The target is a recombinase family protein from Cyanophyceae, possibly a single domain of it.

Target sequence: MQRRVVGYARVNADDKHSLNLQISQLEDAGATQVLSDIGSGMSKERAGLNRLLDLIEADQVKEVVVTRIDRLSRSLIQLQPLFNVCQGKEVAIKVLNRDVLLF

Starting minibinder: SSFFRKNMSKEQGRRLLREFQEEKGVEITDDMSIAELIEIVKKVLGDNRYFIAILVLGFQDFVEEKAEELEEQQ

Structure prediction before any mutation:
């Protein structure tokens, strides 16, 4: 089974234009699926992020792409589950506005 | 534009570095080497390449900001 490039998008408020812009940027960067959330990076309602974690645990993801790292979370503590599962599954995290993949 | 994206990335990196210092009680100074920073990150957060990469980027942004401040004083 071929693993995918999955994008993750988030906006703080229900702003379809801003969300669609992120989705377009992620698709241009190679995402074949984009998951999304509306709400603060500190919100408990992270259905899109939770589904991303599920896909990674199921070995369906080779790369996660985001426009900025704070789309995932504004907190190192909240990033820990994602970073741990990505390292364990050898999933790359690409941040578009930094041009730097990890290592 | 690339200028806008770069400035927002620098702010993100510095914010994460500040959070690391505050939440973990760690002091990071601009005269540290990258190797010293990496050893601190490993001790505090574990040997995780994603934490290391993000905090190294934040550290590089912090050092660049301090260098720019020094140039403005000259």
């Amino acid at each position: 089974m071929q693993r995918r490039v999955v994008g993750y998008a988030r906006v703080n408020a229900d702003d379809k234009h801003s969300l669609n812009l992120q989705i377009s940027q992620l698709e241009d960067a190679g995402a074949t699926q984009v998951l999304s959330d509306i709400g603060s990076g500190m919100s408990k309602e992270r259905a899109g992020l939770n589904r991303l974690l599920d896909l990674i645990e199921a070995d369906q993801v080779k790369e996660v792409v985001v426009t900025r790292i704070d789309r995932l979370s504004r907190s190192l503590i909240q990033l820990q589950p994602l970073f741990n599962v990505c390292q364990g599954k050898e999933v790359a995290i690409k941040v578009l506005n930094r041009d730097v993949l990890l290592f | 534009s690339s200028f806008f994206r770069k400035n927002m990335s620098k702010e993100q990196g510095r914010r994460l570095l500040r959070e690391f210092q505050e939440e973990k009680g760690v002091e990071i100074t601009d005269d540290m080497s990258i190797a010293e920073l990496i050893e601190i990150v490993k001790k505090v957060l574990g040997d995780n390449r994603y934490f290391i990469a993000i905090l190294v980027l934040g550290f590089q942004d912090f050092v660049e900001e301090k260098a720019e401040e020094l140039e403005e004083q000259q």

Every structure and outcome here is computed rather than measured, with each effect judged by comparing predicted interfaces.

## Mutant 1: Charges for leucines

What happens when L16K and L57D put charges into the binder's first and third helices?

Result: The mutant ranks lower than the start, which remains the working design. Neither can be placed reliably on the target, so contacts cannot explain the difference.

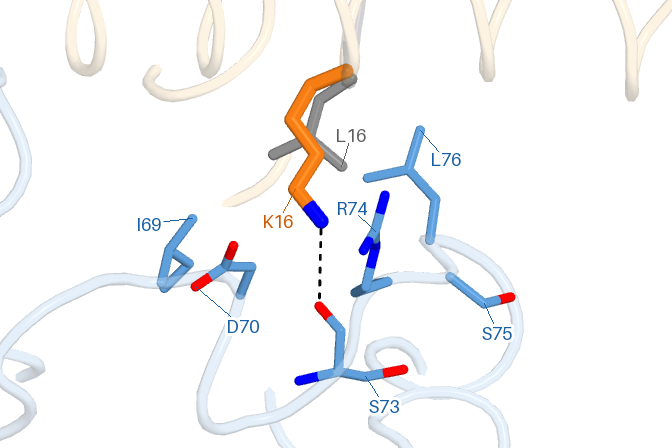
L16K, with the old side chain in gray, the new one in orange, and target residues including Ser73, Arg74 and Leu76 in blue. Dashes in these pictures mark polar contacts in a single prediction; the discussion ignores those that don't recur across predictions.

## Mutant 2: A ring in a loop

How does the binder fare with N48Y, just before its third helix, and D61E within it?

Result: It ranks lower. The changes add a ring and lengthen an acid, but how the binder docks remains uncertain.

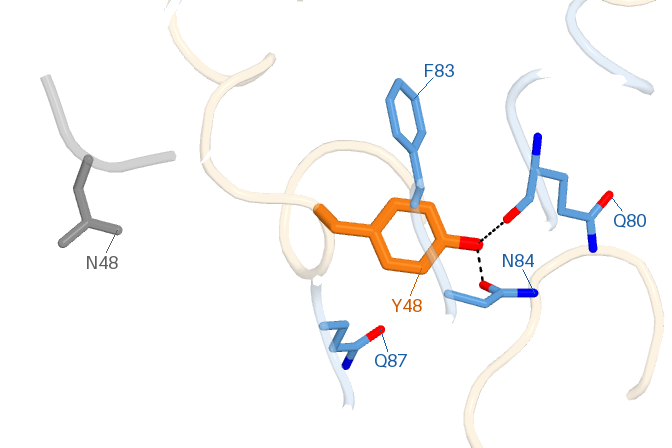
N48Y near target Gln80, Phe83, Asn84 and Gln87, with the old binder overlaid on the new pose.

## Mutant 3: Valine and aromatics

What about Q12V in the first helix, with F51W and D61Y in the third?

Result: The ranking stays about level, and the start is kept. The added aromatic bulk brings no convincing placement.

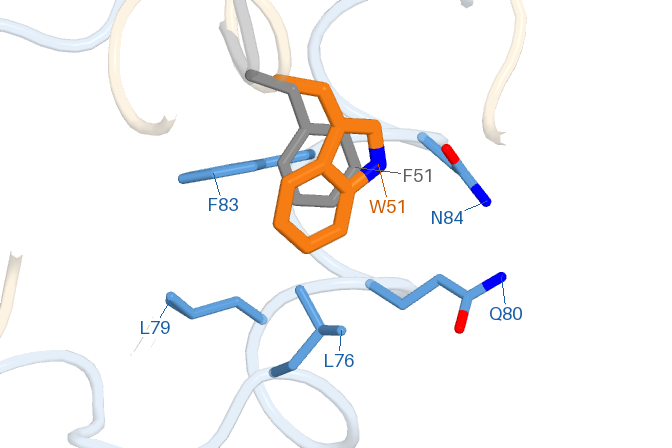
F51W beside target Leu76, Gln80 and Phe83.

## Mutant 4: An acid at position 50

Does it help to combine R5M in the opening loop, Q12S in the first helix and Y50D in the third?

Result: No, this one ranks lower. The binder gives up a positive charge and trades a ring for an acid, with no dependable contacts to show which matters.

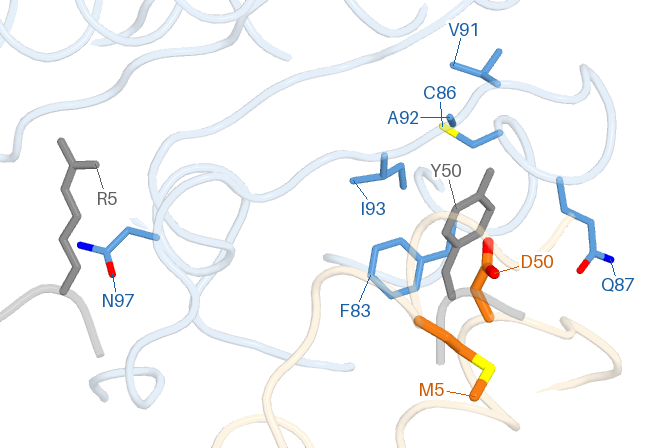
Y50D and R5M with target Phe83, Gln87, Ile93 and Asn97.

## Mutant 5: Neighboring glutamates

What do S9E, K10E and F20Y do in and just before the first helix?

Result: They move the design down the ranking. The start of the helix becomes more negative, but the docking is too uncertain to interpret.

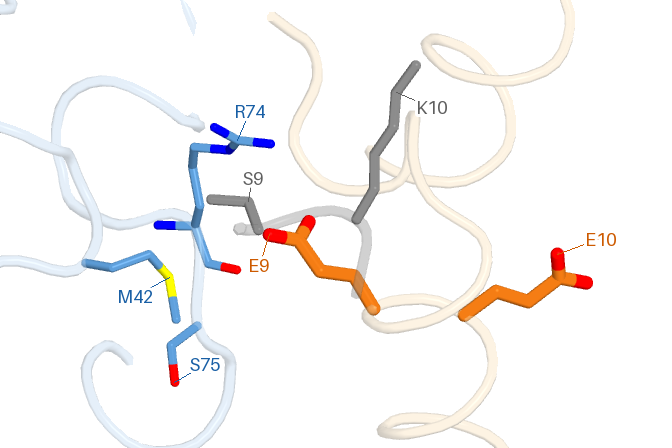
S9E and K10E with target Met42, Arg74 and Ser75, the old binder overlaid on the new pose.

## Mutant 6: Histidine and tryptophan

Do R49H and Y50W suit the beginning of the third helix?

Result: The pair ranks below the start. Where these two rings would meet the target is unresolved.

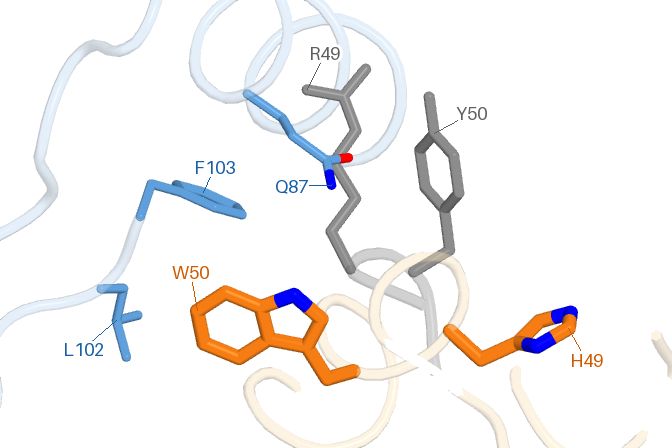
Y50W and R49H with target Gln87, Leu102 and Phe103, the old binder overlaid on the new pose.

## Mutant 7: Shuffling polarity

What if F20H and L57E make two hydrophobic helix positions polar, while R49M removes a charge?

Result: The mutant places lower, again without a trustworthy model of the complex to say why.

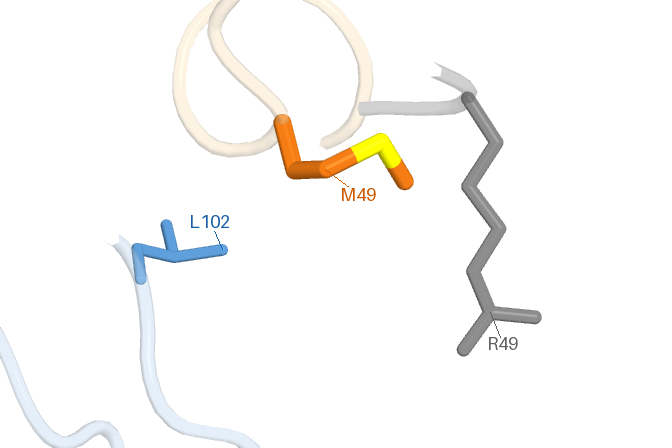
R49M near target Leu102, with the old binder overlaid on the new pose.

## Mutant 8: Redistributing rings

How does adding rings to the first helix with L16F and E23Y, while removing one from the third with Y50S, turn out?

Result: It ranks lower, and the start is still the working design. No clear binding mode emerges to separate the three effects.

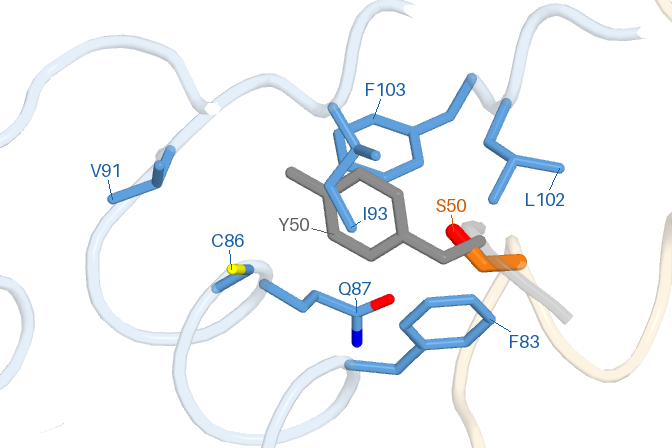
Y50S with target Phe83, Cys86, Gln87 and Ile93.

## Mutant 9: Tyrosine and methionine

What comes of L16Y in the first helix and L45M in the second?

Result: The mutant ranks far higher and becomes the working design. The binder now has a well-defined predicted position. Its Tyr16 lies against target Arg74, Ser75, Leu76 and Leu79 and hydrogen bonds to the backbone of Ser73, while its Met45 rests on target Gln80.

Tyrosine plausibly suits this junction of loop and helix because its ring can cover leucines while its hydroxyl reaches exposed backbone. Still, the two changes arrive together, and the earlier L16F also had companions, so the hydroxyl's contribution is not isolated.

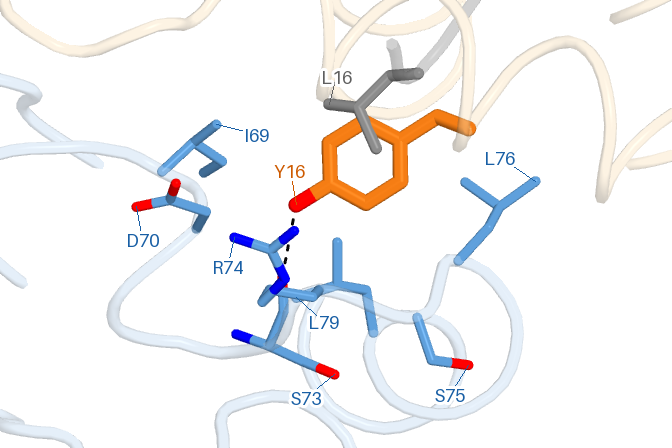
L16Y among target Ser73, Arg74, Ser75, Leu76 and Leu79.

## Mutant 10: Fewer polar groups

Where do R15M, R49W and Y50F leave the new working design?

Result: The combination ranks lower and is dropped. Binder Phe50 keeps tyrosine's packing against target Phe83, Cys86, Gln87 and Ile93, but has no hydroxyl to bond with the backbone of Val91. Binder Met15 removes a positive charge near target Arg74 yet only grazes that residue, and binder Trp49 adds packing on target Gln87.

Elsewhere, binder Phe20 loses contact with target Leu76. That loss and the missing hydrogen bond may outweigh the gains.

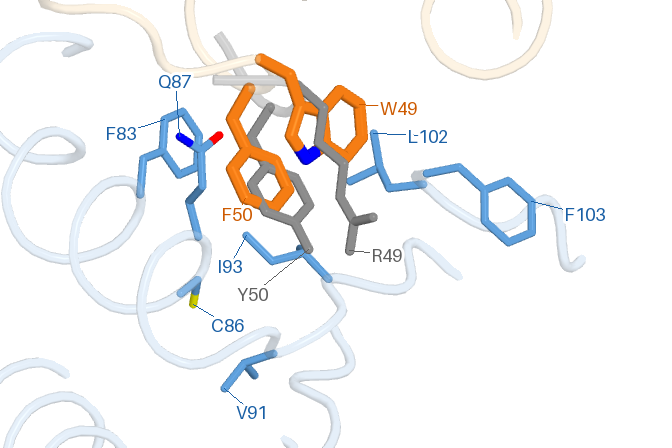
Y50F and R49W with target Phe83, Cys86, Gln87, Val91 and Ile93.

## Mutant 11: Charges in the first helix

How does the interface respond to Q12R and Y16E?

Result: The design ranks lower, so neither change stays. The binder shifts, and its residue 12 leaves target Asp70 and Arg74 for Leu101. Its Glu16 bonds to the backbone of target Leu76 but lacks tyrosine's contacts with Ser73, Arg74 and Leu79.

Binder Glu19 also loses its hold on target Ser75 and Leu76. New contacts with target Ile77 and Gln80 apparently do not compensate.

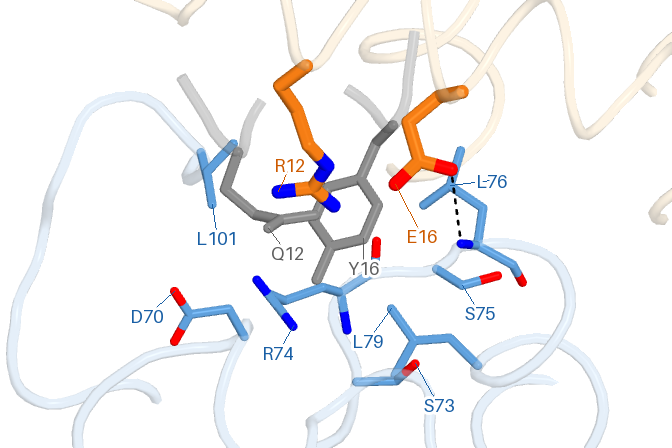
Y16E and Q12R with target Asp70, Arg74, Leu76 and Leu101.

## Mutant 12: Arginine and valine

What is the effect of K10R and E23V, both in the first helix?

Result: Together they rank higher and are carried forward. Binder residue 10 has no consistent target contact before or after. Binder Val23 sits against target Ile77, as the glutamate did. A nonpolar side chain may be a better neighbor for isoleucine than an acid, though E23V is not tested alone.

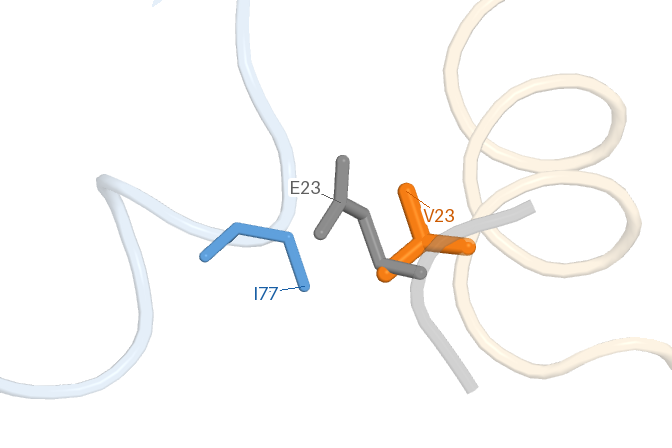
E23V beside target Ile77.

## Mutant 13: Trimming the third helix

How do the smaller side chains of R49K, F51M and I54V fare?

Result: The trio ranks higher and joins the working design. Binder Lys49 keeps a backbone hydrogen bond to target Gln87 but loses arginine's contact with Phe103. Binder Met51 meets target Leu76, Gln80 and Phe83, as phenylalanine did.

Binder Val54 retains target Phe83 and gives up Leu76, which binder Met45 now reaches. Smaller or more flexible side chains may let the helices settle together more comfortably.

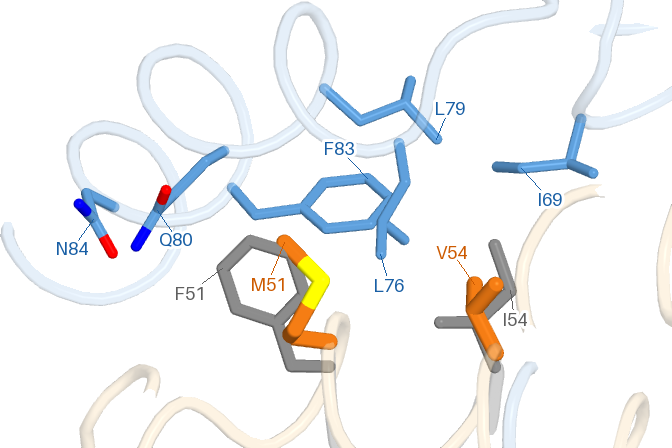
F51M and I54V facing target Leu76, Gln80 and Phe83.

## Mutant 14: Two rings and a glycine

What happens with M51Y, A53G and L55F in the same helix?

Result: The ranking falls far lower, and the changes are discarded. Binder Met51 and Leu55 both touched target Leu76, and now the complex cannot be modelled with confidence. Larger rings may crowd that surface, or glycine may destabilize the helix, even though binder Ala53 had no regular target contact.

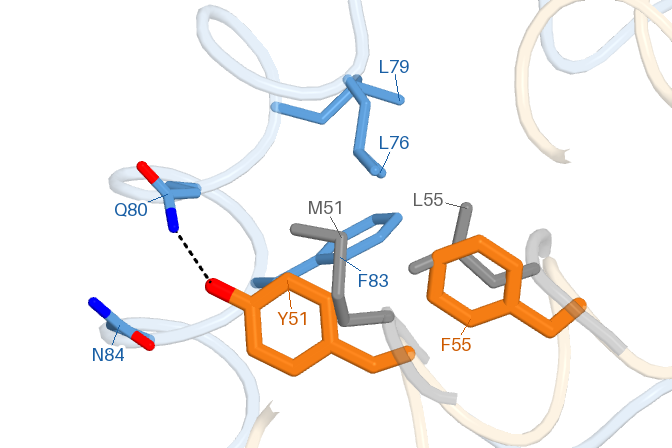
M51Y and L55F with target Leu76, Leu79, Gln80 and Phe83.

## Mutant 15: Proline and leucines

Do K6P in the opening loop and Q60L and D61L in the third helix make a difference?

Result: Yes, the mutant ranks higher and takes over as the working design. Binder Lys6 only brushed target Arg98, and none of the new residues makes a lasting target contact. The binder shifts, however, so its Glu11 forms a salt bridge with target Arg74 and its Gln12 gains a hydrogen bond to the same arginine. The benefit may therefore be indirect.

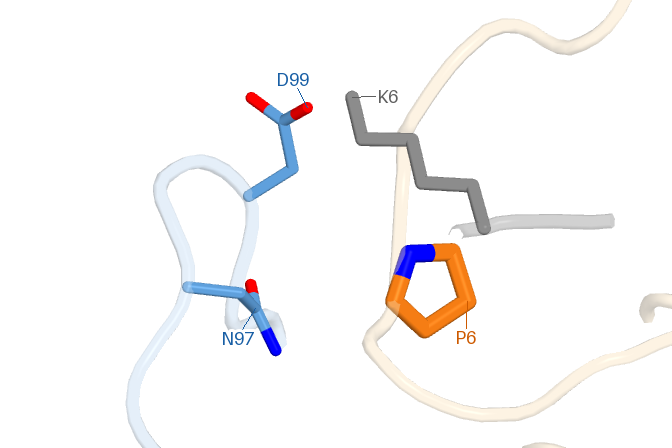
K6P near target Asn97 and Asp99, with the old binder overlaid on the new pose.

## Mutant 16: Charges near the termini

What follows from R5E in the opening loop, plus K66A and E69R in the third helix?

Result: The rank is essentially unchanged, and the working design stays. Binder Arg5 skimmed target Asn97 and Asp99, whereas Glu5 forms a salt bridge with target Arg98. Binder Asn7 gains a bond to the backbone of target Asn97, while binder positions 66 and 69 remain off the interface. Extra polar contacts need not lift a design.

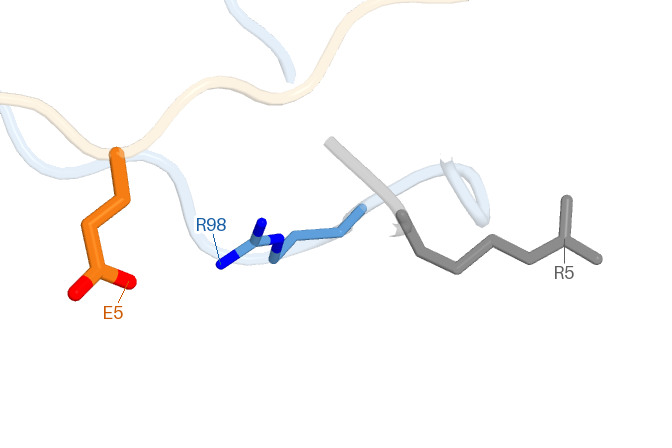
R5E beside target Arg98, with the old binder overlaid on the new pose.

## Mutant 17: Replacing two arginines

And if R5E is paired with R14L in the first helix?

Result: This mutant ranks far lower and is set aside, its docking no longer reliable. Since R5E was tolerated in the previous mutant, suspicion falls on R14L or the pairing. Binder Arg14 had no stable target contact, so the interface does not explain the drop; it might support the binder's own fold.

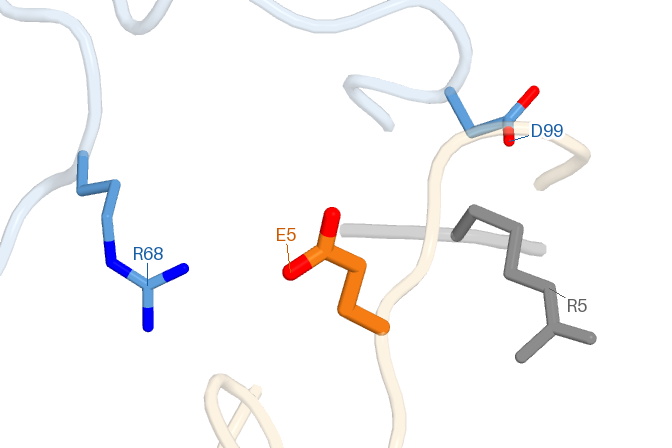
R5E near target Arg68 and Asp99, with the mutant overlaid on the working design's pose.

## The resulting design

Mutant 15 is the best overall, ranking far higher than the start with a confidently predicted interface. It carries K6P, K10R, L16Y, E23V, L45M, R49K, F51M, I54V, Q60L and D61L.

Final sequence: SSFFRPNMSREQGRRYLREFQEVKGVEITDDMSIAELIEIVKKVMGDNKYMIAVLVLGFLLFVEEKAEELEEQQ

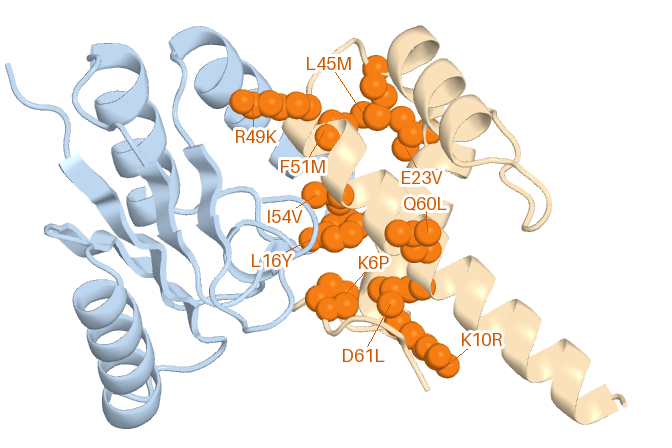
The whole final complex, with the target in pale blue, the binder in pale orange, and side chains that differ from the start as orange spheres.

## What this target wants

The predictions favor a hydrophobic center covering target Leu76 and Phe83. Binder Phe20, Met45, Met51, Val54 and Leu55 supply it, with Val23 against neighboring target Ile77. Modest or flexible nonpolar side chains appear to suit the third helix's share of this surface.

Flanking the center, they favor two tyrosines that both pack and hydrogen bond to the target's backbone: binder Tyr16 at target Ser73, and binder Tyr50 at target Val91. Polar residues complete the rim. Binder Glu11 and Gln12 engage target Arg74, binder Glu19 bonds to target Ser75 and the backbone just beyond it, and binder Asn7 reaches target Thr67, Arg68 and Leu96. Binder residues 47 to 49 bond around target Asn84 and Gln87.

The predictions disfavor combinations that put a charge at binder position 16, replace Tyr50, pair rings at 51 and 55 with a helix glycine, or make R5E and R14L together. Every mutant carries several changes, so these preferences are firmer for the combinations than for any single residue.